# Nanobody mutations against an HPt domain-containing protein

The target is an HPt domain-containing protein from Nitrososphaerota.

Target sequence: MSEEFLRVAKKEVSDDISAIGNLLKTCSTDSDVQKTASEIEKHIHKIKGLAPMMGQVEIGEVAALLDTLLKLVVSGRKIDGIYETLCSSFDTMDKKINGLDSDMLSLRSQILQVHKSVLQ

Starting nanobody: EVQLVESGGRLVRTGGSLRLSCAASGLPFGLFDVSWFRQAPGKEREVVADISSSGSSTWHADFVKGRFTISRDNAKNTVYLQMNSLKPEDTAVYYCARANPLRRGEYKHWGQGTQVTVSS

All structures and changes in binding here are computed predictions, not measurements.

## Arg98Glu, Leu102Asp and Arg103Tyr

In the binder's CDR3 (numbered sequentially), Arg98 forms a salt bridge with target Glu84, Leu102 nestles against target Leu24, Lys25, Cys87 and Phe90, and Arg103 touches target Lys25. With these mutations, does the binder hold on any differently?

Yes, it is predicted to lose its hold badly, and no reliable pose emerges. Facing an acid with an acid and putting charge on a hydrophobic patch are both plausible causes.

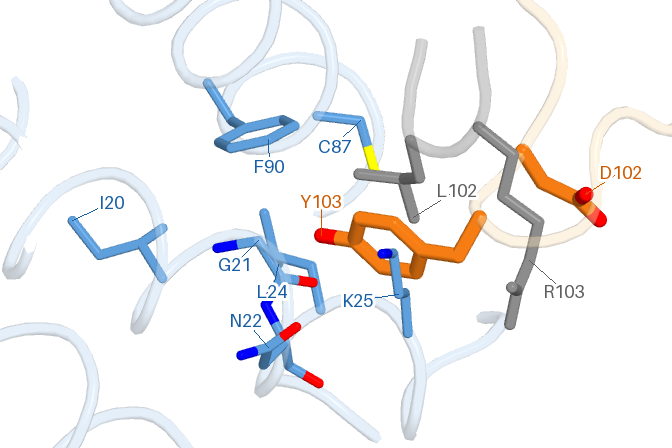
Leu102Asp and Arg103Tyr overlaid on the parent pose near target Leu24, Lys25 and Phe90, with old side chains gray, new ones orange and target residues blue. Each close-up shows one of several predicted models, with close polar atoms joined by dashes; the text counts only contacts that most of the models share.

## Ser54Tyr, Ser57Leu and Arg104Lys

In CDR2, Ser54 and Ser57 hydrogen-bond to target Asp103 and Asp101, respectively. In CDR3, Arg104 pairs with target Asp91 and Asp94. Does this variant improve binding?

No, a large regression is predicted, with no dependable pose. Leucine cannot keep serine's side-chain hydrogen bond, and lysine may span two acids less well than arginine.

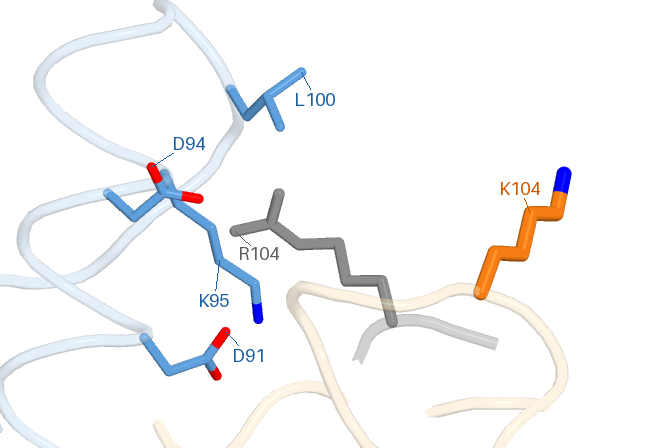
Arg104Lys overlaid on the parent pose near target Asp91 and Asp94.

## Arg103Gly

Binder Arg103 lies against target Lys25, although both are positive. Would glycine be a step backward?

Yes, predicted binding worsens sharply, and the binder's placement becomes uncertain. Lost packing or a floppier loop may outweigh any relief from repulsion.

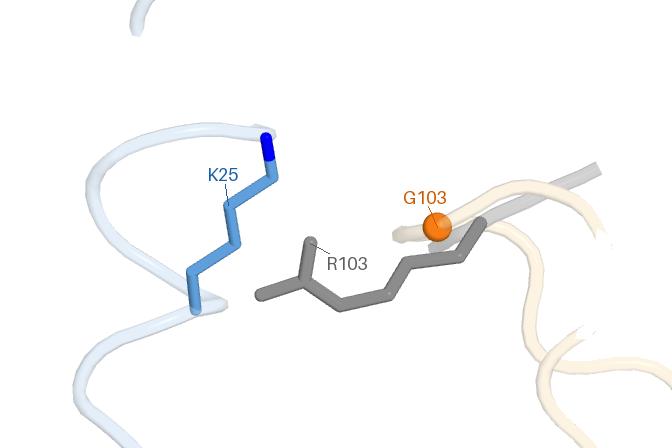
Arg103Gly beside target Lys25.

## Leu31Gly and Leu102Asn

Leu31 in CDR1 touches target Ser88, Leu107 and Gln110, while Leu102 covers the patch around target Phe90. Should we expect these mutations to help?

No, expect a steep decline. No convincing complex is modelled, probably because two hydrophobic anchors disappear together.

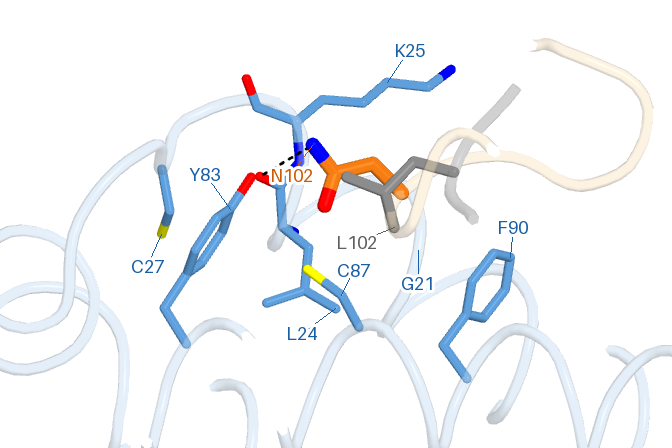
Leu102Asn near target Leu24, Cys87 and Phe90.

## Pro101Tyr and Leu102Val

Binder Pro101 rests on target Cys87 and Asp91, beside the patch that Leu102 covers. Does this variant outperform the parent sequence?

No, it is predicted to underperform. Both positions keep their partners and tyrosine adds target Ser88, but binder Ser54 stops packing against target Asp103. The shorter valine may fit less snugly, or the loop may miss proline's stiffness.

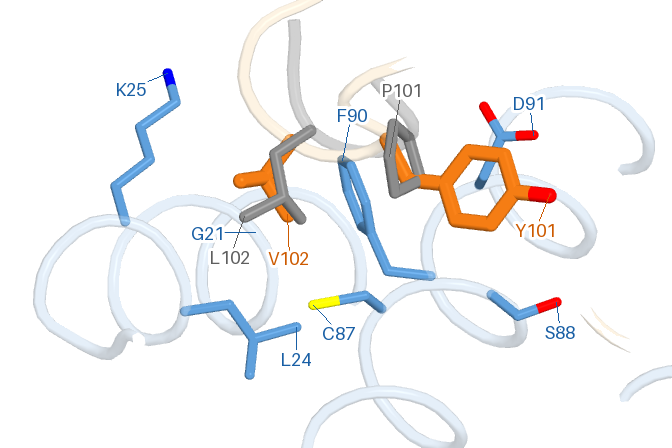
Pro101Tyr and Leu102Val near target Cys87, Ser88 and Phe90.

## Leu31Phe

Binder Leu31 meets the target's helices at Ser88, Leu107 and Gln110. If we swap in phenylalanine, does the hold change?

Yes, the modelled binder holds on better, and this becomes the parent sequence. Phe31 contacts target Glu84, Thr85, Ser88, Gln110 and Val114, and its backbone hydrogen-bonds to Ser88. The broad ring probably covers this surface more fully.

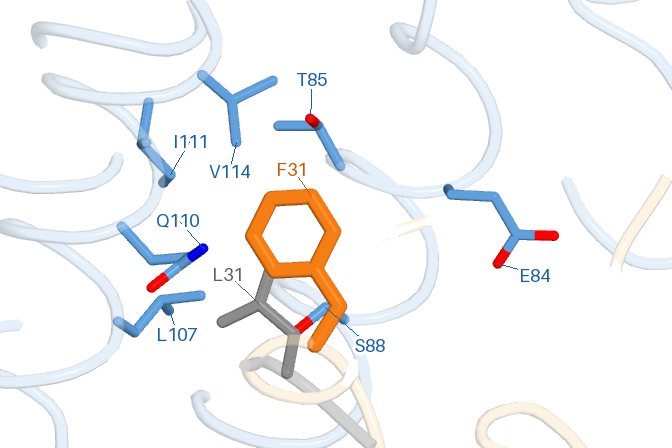
Leu31Phe among target Glu84, Ser88, Gln110 and Val114.

## Leu27Asn, Pro101Arg and Arg103Trp

Binder Leu27 touches target Glu84, Pro101 meets target Cys87 and Asp91, and Arg103 meets target Lys25. Is this variant an improvement?

No, it is a large predicted regression. Arg101 gains a hydrogen bond to target Ser88 and a salt bridge to Asp91, and Trp103 still touches target Lys25. However, binder positions 27 and 31 lose packing against target Glu84, which may contribute. Extra polar bonds do not guarantee a better design.

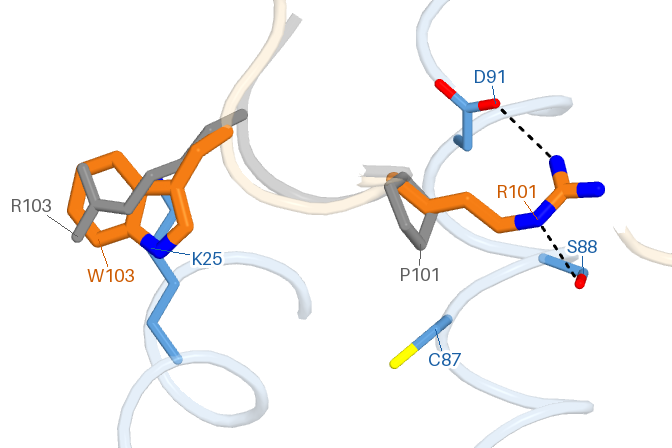
Pro101Arg and Arg103Trp near target Lys25, Ser88 and Asp91.

## Pro28Tyr, Ser53Pro and Ser56Thr

Binder Pro28 sits against target Val114, Ser53 has no lasting partner, and Ser56 grazes target Asp103. Would these mutations be a step backward?

No, they are a predicted step forward, and all three are kept. Tyr28 contacts target Gly81, Glu84 and Val114, hydrogen-bonding to the Gly81 backbone. Thr56 hydrogen-bonds to target Asp103, while Pro53 makes no consistent contact. Either new bond could help, but their effects cannot be separated.

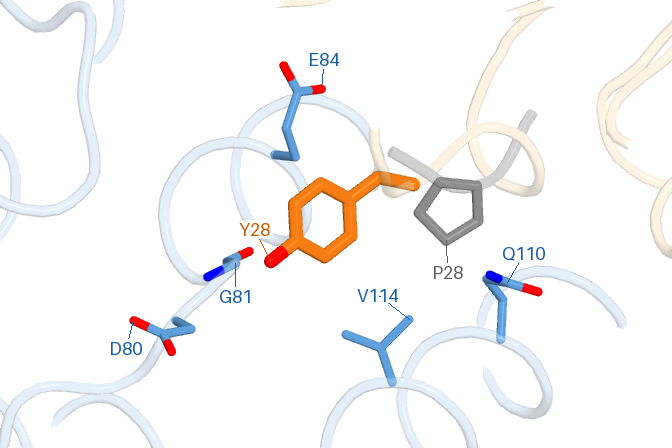
Pro28Tyr near target Gly81, Glu84 and Val114.

## Phe31Ile and Arg103Asp

Binder Phe31 now spans target Glu84, Thr85, Ser88, Leu107, Gln110 and Val114, and Arg103 remains beside target Lys25. Should we expect this pair to improve the binder?

No, expect a large decline. The pose shifts, Ile31 reaches only target Ser106 and Leu107, and the new aspartate forms no stable pair with Lys25. Both replacements may be too small to maintain the packing.

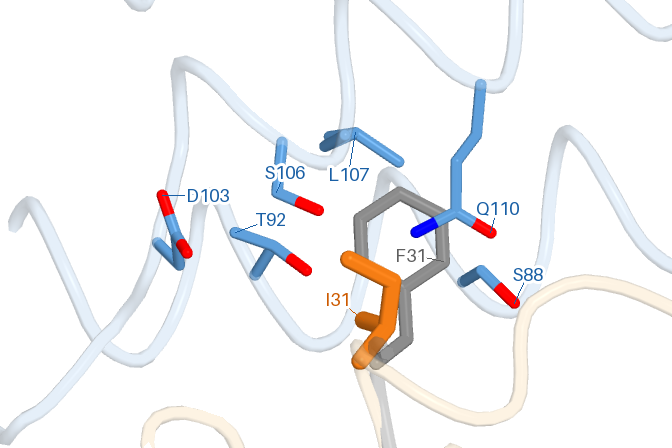
Phe31Ile near target Ser106 and Leu107, with the parent overlaid on the new pose.

## Gly30Pro and Ser54Asn

Binder Gly30 brushes target Gln110, and Ser54 hydrogen-bonds to target Asp103. Is it fair to say this variant outperforms the parent sequence?

Yes, it is predicted to bind better, and both mutations carry forward. Asn54 hydrogen-bonds to target Asp101. The pose shifts, bringing Leu27 onto target Val114 and moving Tyr28 from target Gly81 to Thr85, while Phe31 leaves target Glu84. Pro30 has no regular partner, so any contribution may come from shaping CDR1.

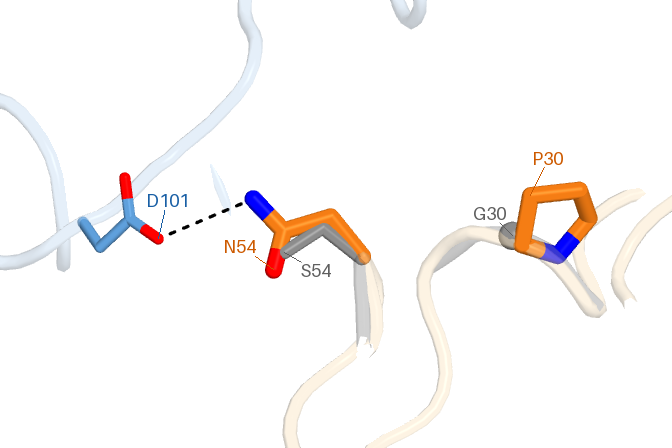
Gly30Pro and Ser54Asn with target Asp101, the parent overlaid on the new pose.

## Leu27Val, Arg98Gln and Arg104Asn

Binder Leu27 touches target Val114 and hydrogen-bonds through its backbone to Gln110. Arg98 and Arg104 pair with target Glu84 and Asp94. Does this variant hold on any differently?

Yes, its predicted hold is far weaker, with no trustworthy pose. Neutral amides cannot form salt bridges, a likely cost, though shortening Leu27 may also matter.

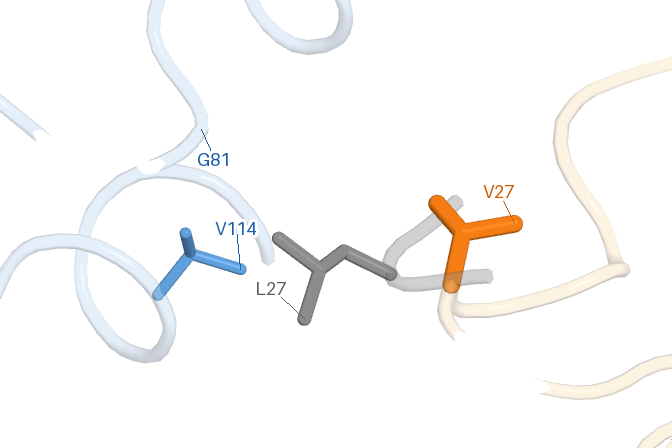
Leu27Val overlaid on the parent pose near target Gly81 and Val114.

## Tyr28Pro, Pro30Gly and Asn54Ser

Binder Tyr28 hydrogen-bonds to target Thr85 and also touches Glu84, Ser88, Leu107, Gln110 and Val114. Pro30 lacks a partner, and Asn54 bonds to target Asp101. Is restoring the starting residues an improvement?

No, predicted binding regresses greatly. The pose shifts, Pro28 only skims target Glu84 and Val114, and Leu27 loses its packing on Val114. Binder Ser54 and Thr56 bond to target Asp103, apparently too little to replace the ring's coverage.

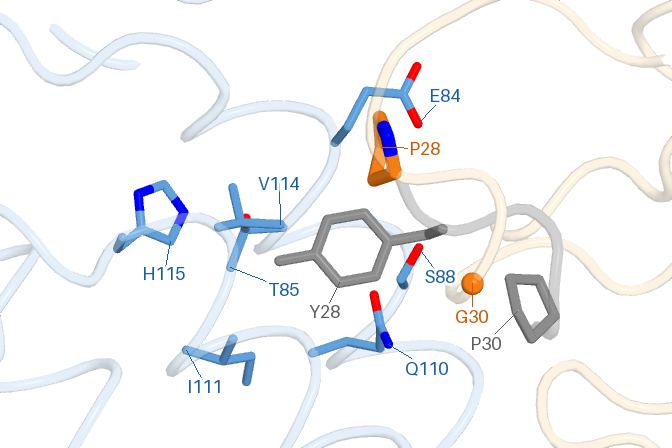
Tyr28Pro and Pro30Gly near target Thr85, Gln110 and Val114.

## Leu27Val, Asp33Asn and Pro101Glu

Binder Leu27 meets target Gln110 and Val114, Asp33 forms a salt bridge with target Lys95, and Pro101 rests on target Cys87 and Asp91. Would this variant be a step backward?

Yes, computed binding worsens greatly. Val27 loses steady contact, Asn33 hardly reaches target Lys95, and Glu101 keeps its packing but approaches target Glu84. Lost contacts and repulsion between acids could both contribute.

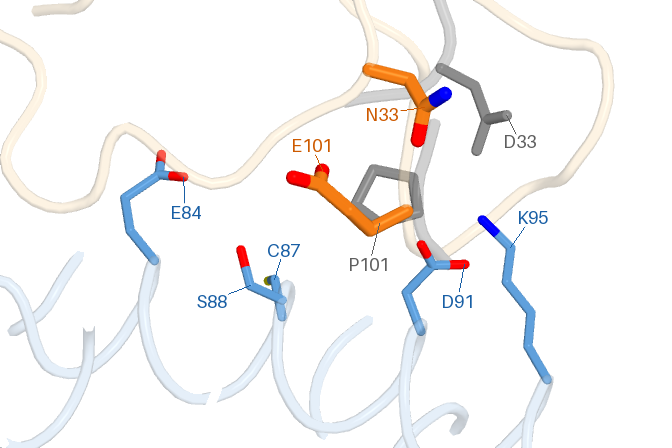
Pro101Glu and Asp33Asn near target Glu84, Asp91 and Lys95.

## Pro101Arg

Binder Pro101 lies against target Cys87 and the acidic Asp91. Should we expect arginine alone to help?

No, expect a severe decline, with no well-defined pose. Tyrosine, glutamate and arginine here all appear in poorer variants, suggesting that proline's compact, rigid shape matters more than charge.

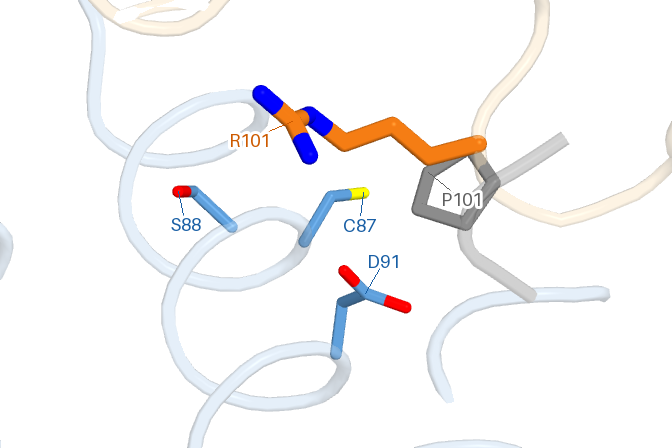
Pro101Arg near target Cys87, Ser88 and Asp91.

## Asp33Phe

Asp33 in CDR1 pairs with target Lys95 but also sits near the like-charged target Asp91. Does phenylalanine outperform it?

No, it is predicted to underperform by a wide margin, and the binder cannot be placed reliably. The salt bridge probably outweighs the repulsion, and a bulky nonpolar ring may suit this charged spot poorly.

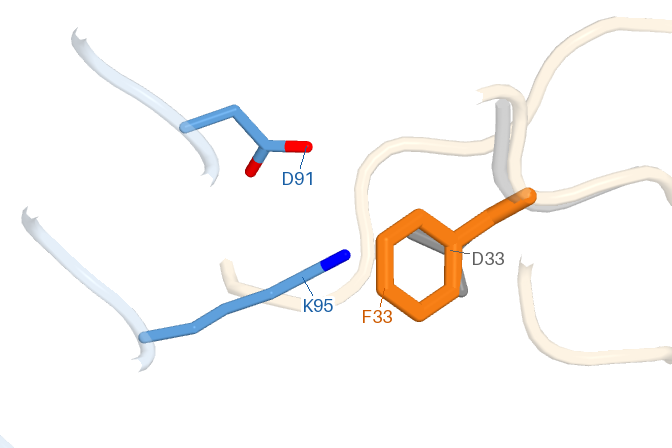
Asp33Phe overlaid on the parent pose near target Asp91 and Lys95.

## Phe31Arg

Binder Phe31 now lies against target Ser106, Leu107 and Gln110. If we swap in arginine, does the hold change?

Yes, the modelled hold is much weaker. Arg31 hydrogen-bonds to target Ser106 and, through its backbone, Gln110. Meanwhile, Leu27 leaves target Val114, and Tyr28 loses its bond to target Thr85 and its packing on Ser88. Phenylalanine seems to support the fit of the surrounding loop.

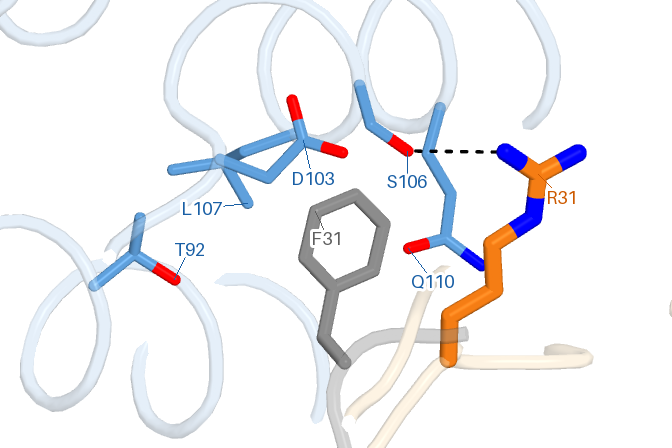
Phe31Arg near target Ser106, Leu107 and Gln110.

## What this target wants from a binder

The best design combines Pro28Tyr, Gly30Pro, Leu31Phe, Ser53Pro, Ser54Asn and Ser56Thr. It has a confidently modelled interface and is predicted to bind far better than the starting nanobody.

Final sequence: EVQLVESGGRLVRTGGSLRLSCAASGLYFPFFDVSWFRQAPGKEREVVADISPNGTSTWHADFVKGRFTISRDNAKNTVYLQMNSLKPEDTAVYYCARANPLRRGEYKHWGQGTQVTVSS

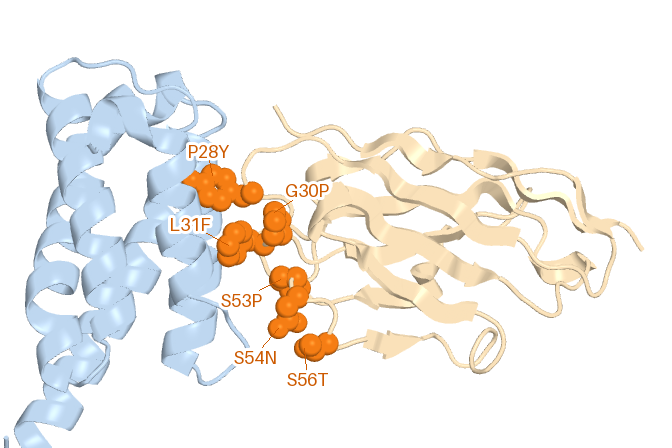
The final complex, with the target pale blue, the binder pale orange and mutated side chains as orange spheres.

In CDR1, the predictions favor aromatic Tyr28 and Phe31 across the helical surface around target Thr85, Leu107 and Gln110, with Leu27 against target Val114. Only Phe31's benefit is shown in isolation. In CDR3, they favor compact Pro101, hydrophobic Leu102 against target Leu24, Cys87 and Phe90, and long Arg103 beside target Lys25.

Around this packing, they favor salt bridges from binder Asp33, Arg98 and Arg104 to target Lys95, Glu84 and Asp94, respectively, and a small hydrogen-bonding residue at binder position 54. Evidence for positions 27, 28, 54, 98, 102 and 104 comes only from combined mutations.

The predictions argue against shrinking or charging the hydrophobic anchors, removing salt bridges, and giving up Pro101 or Arg103 for an apparently better charge match.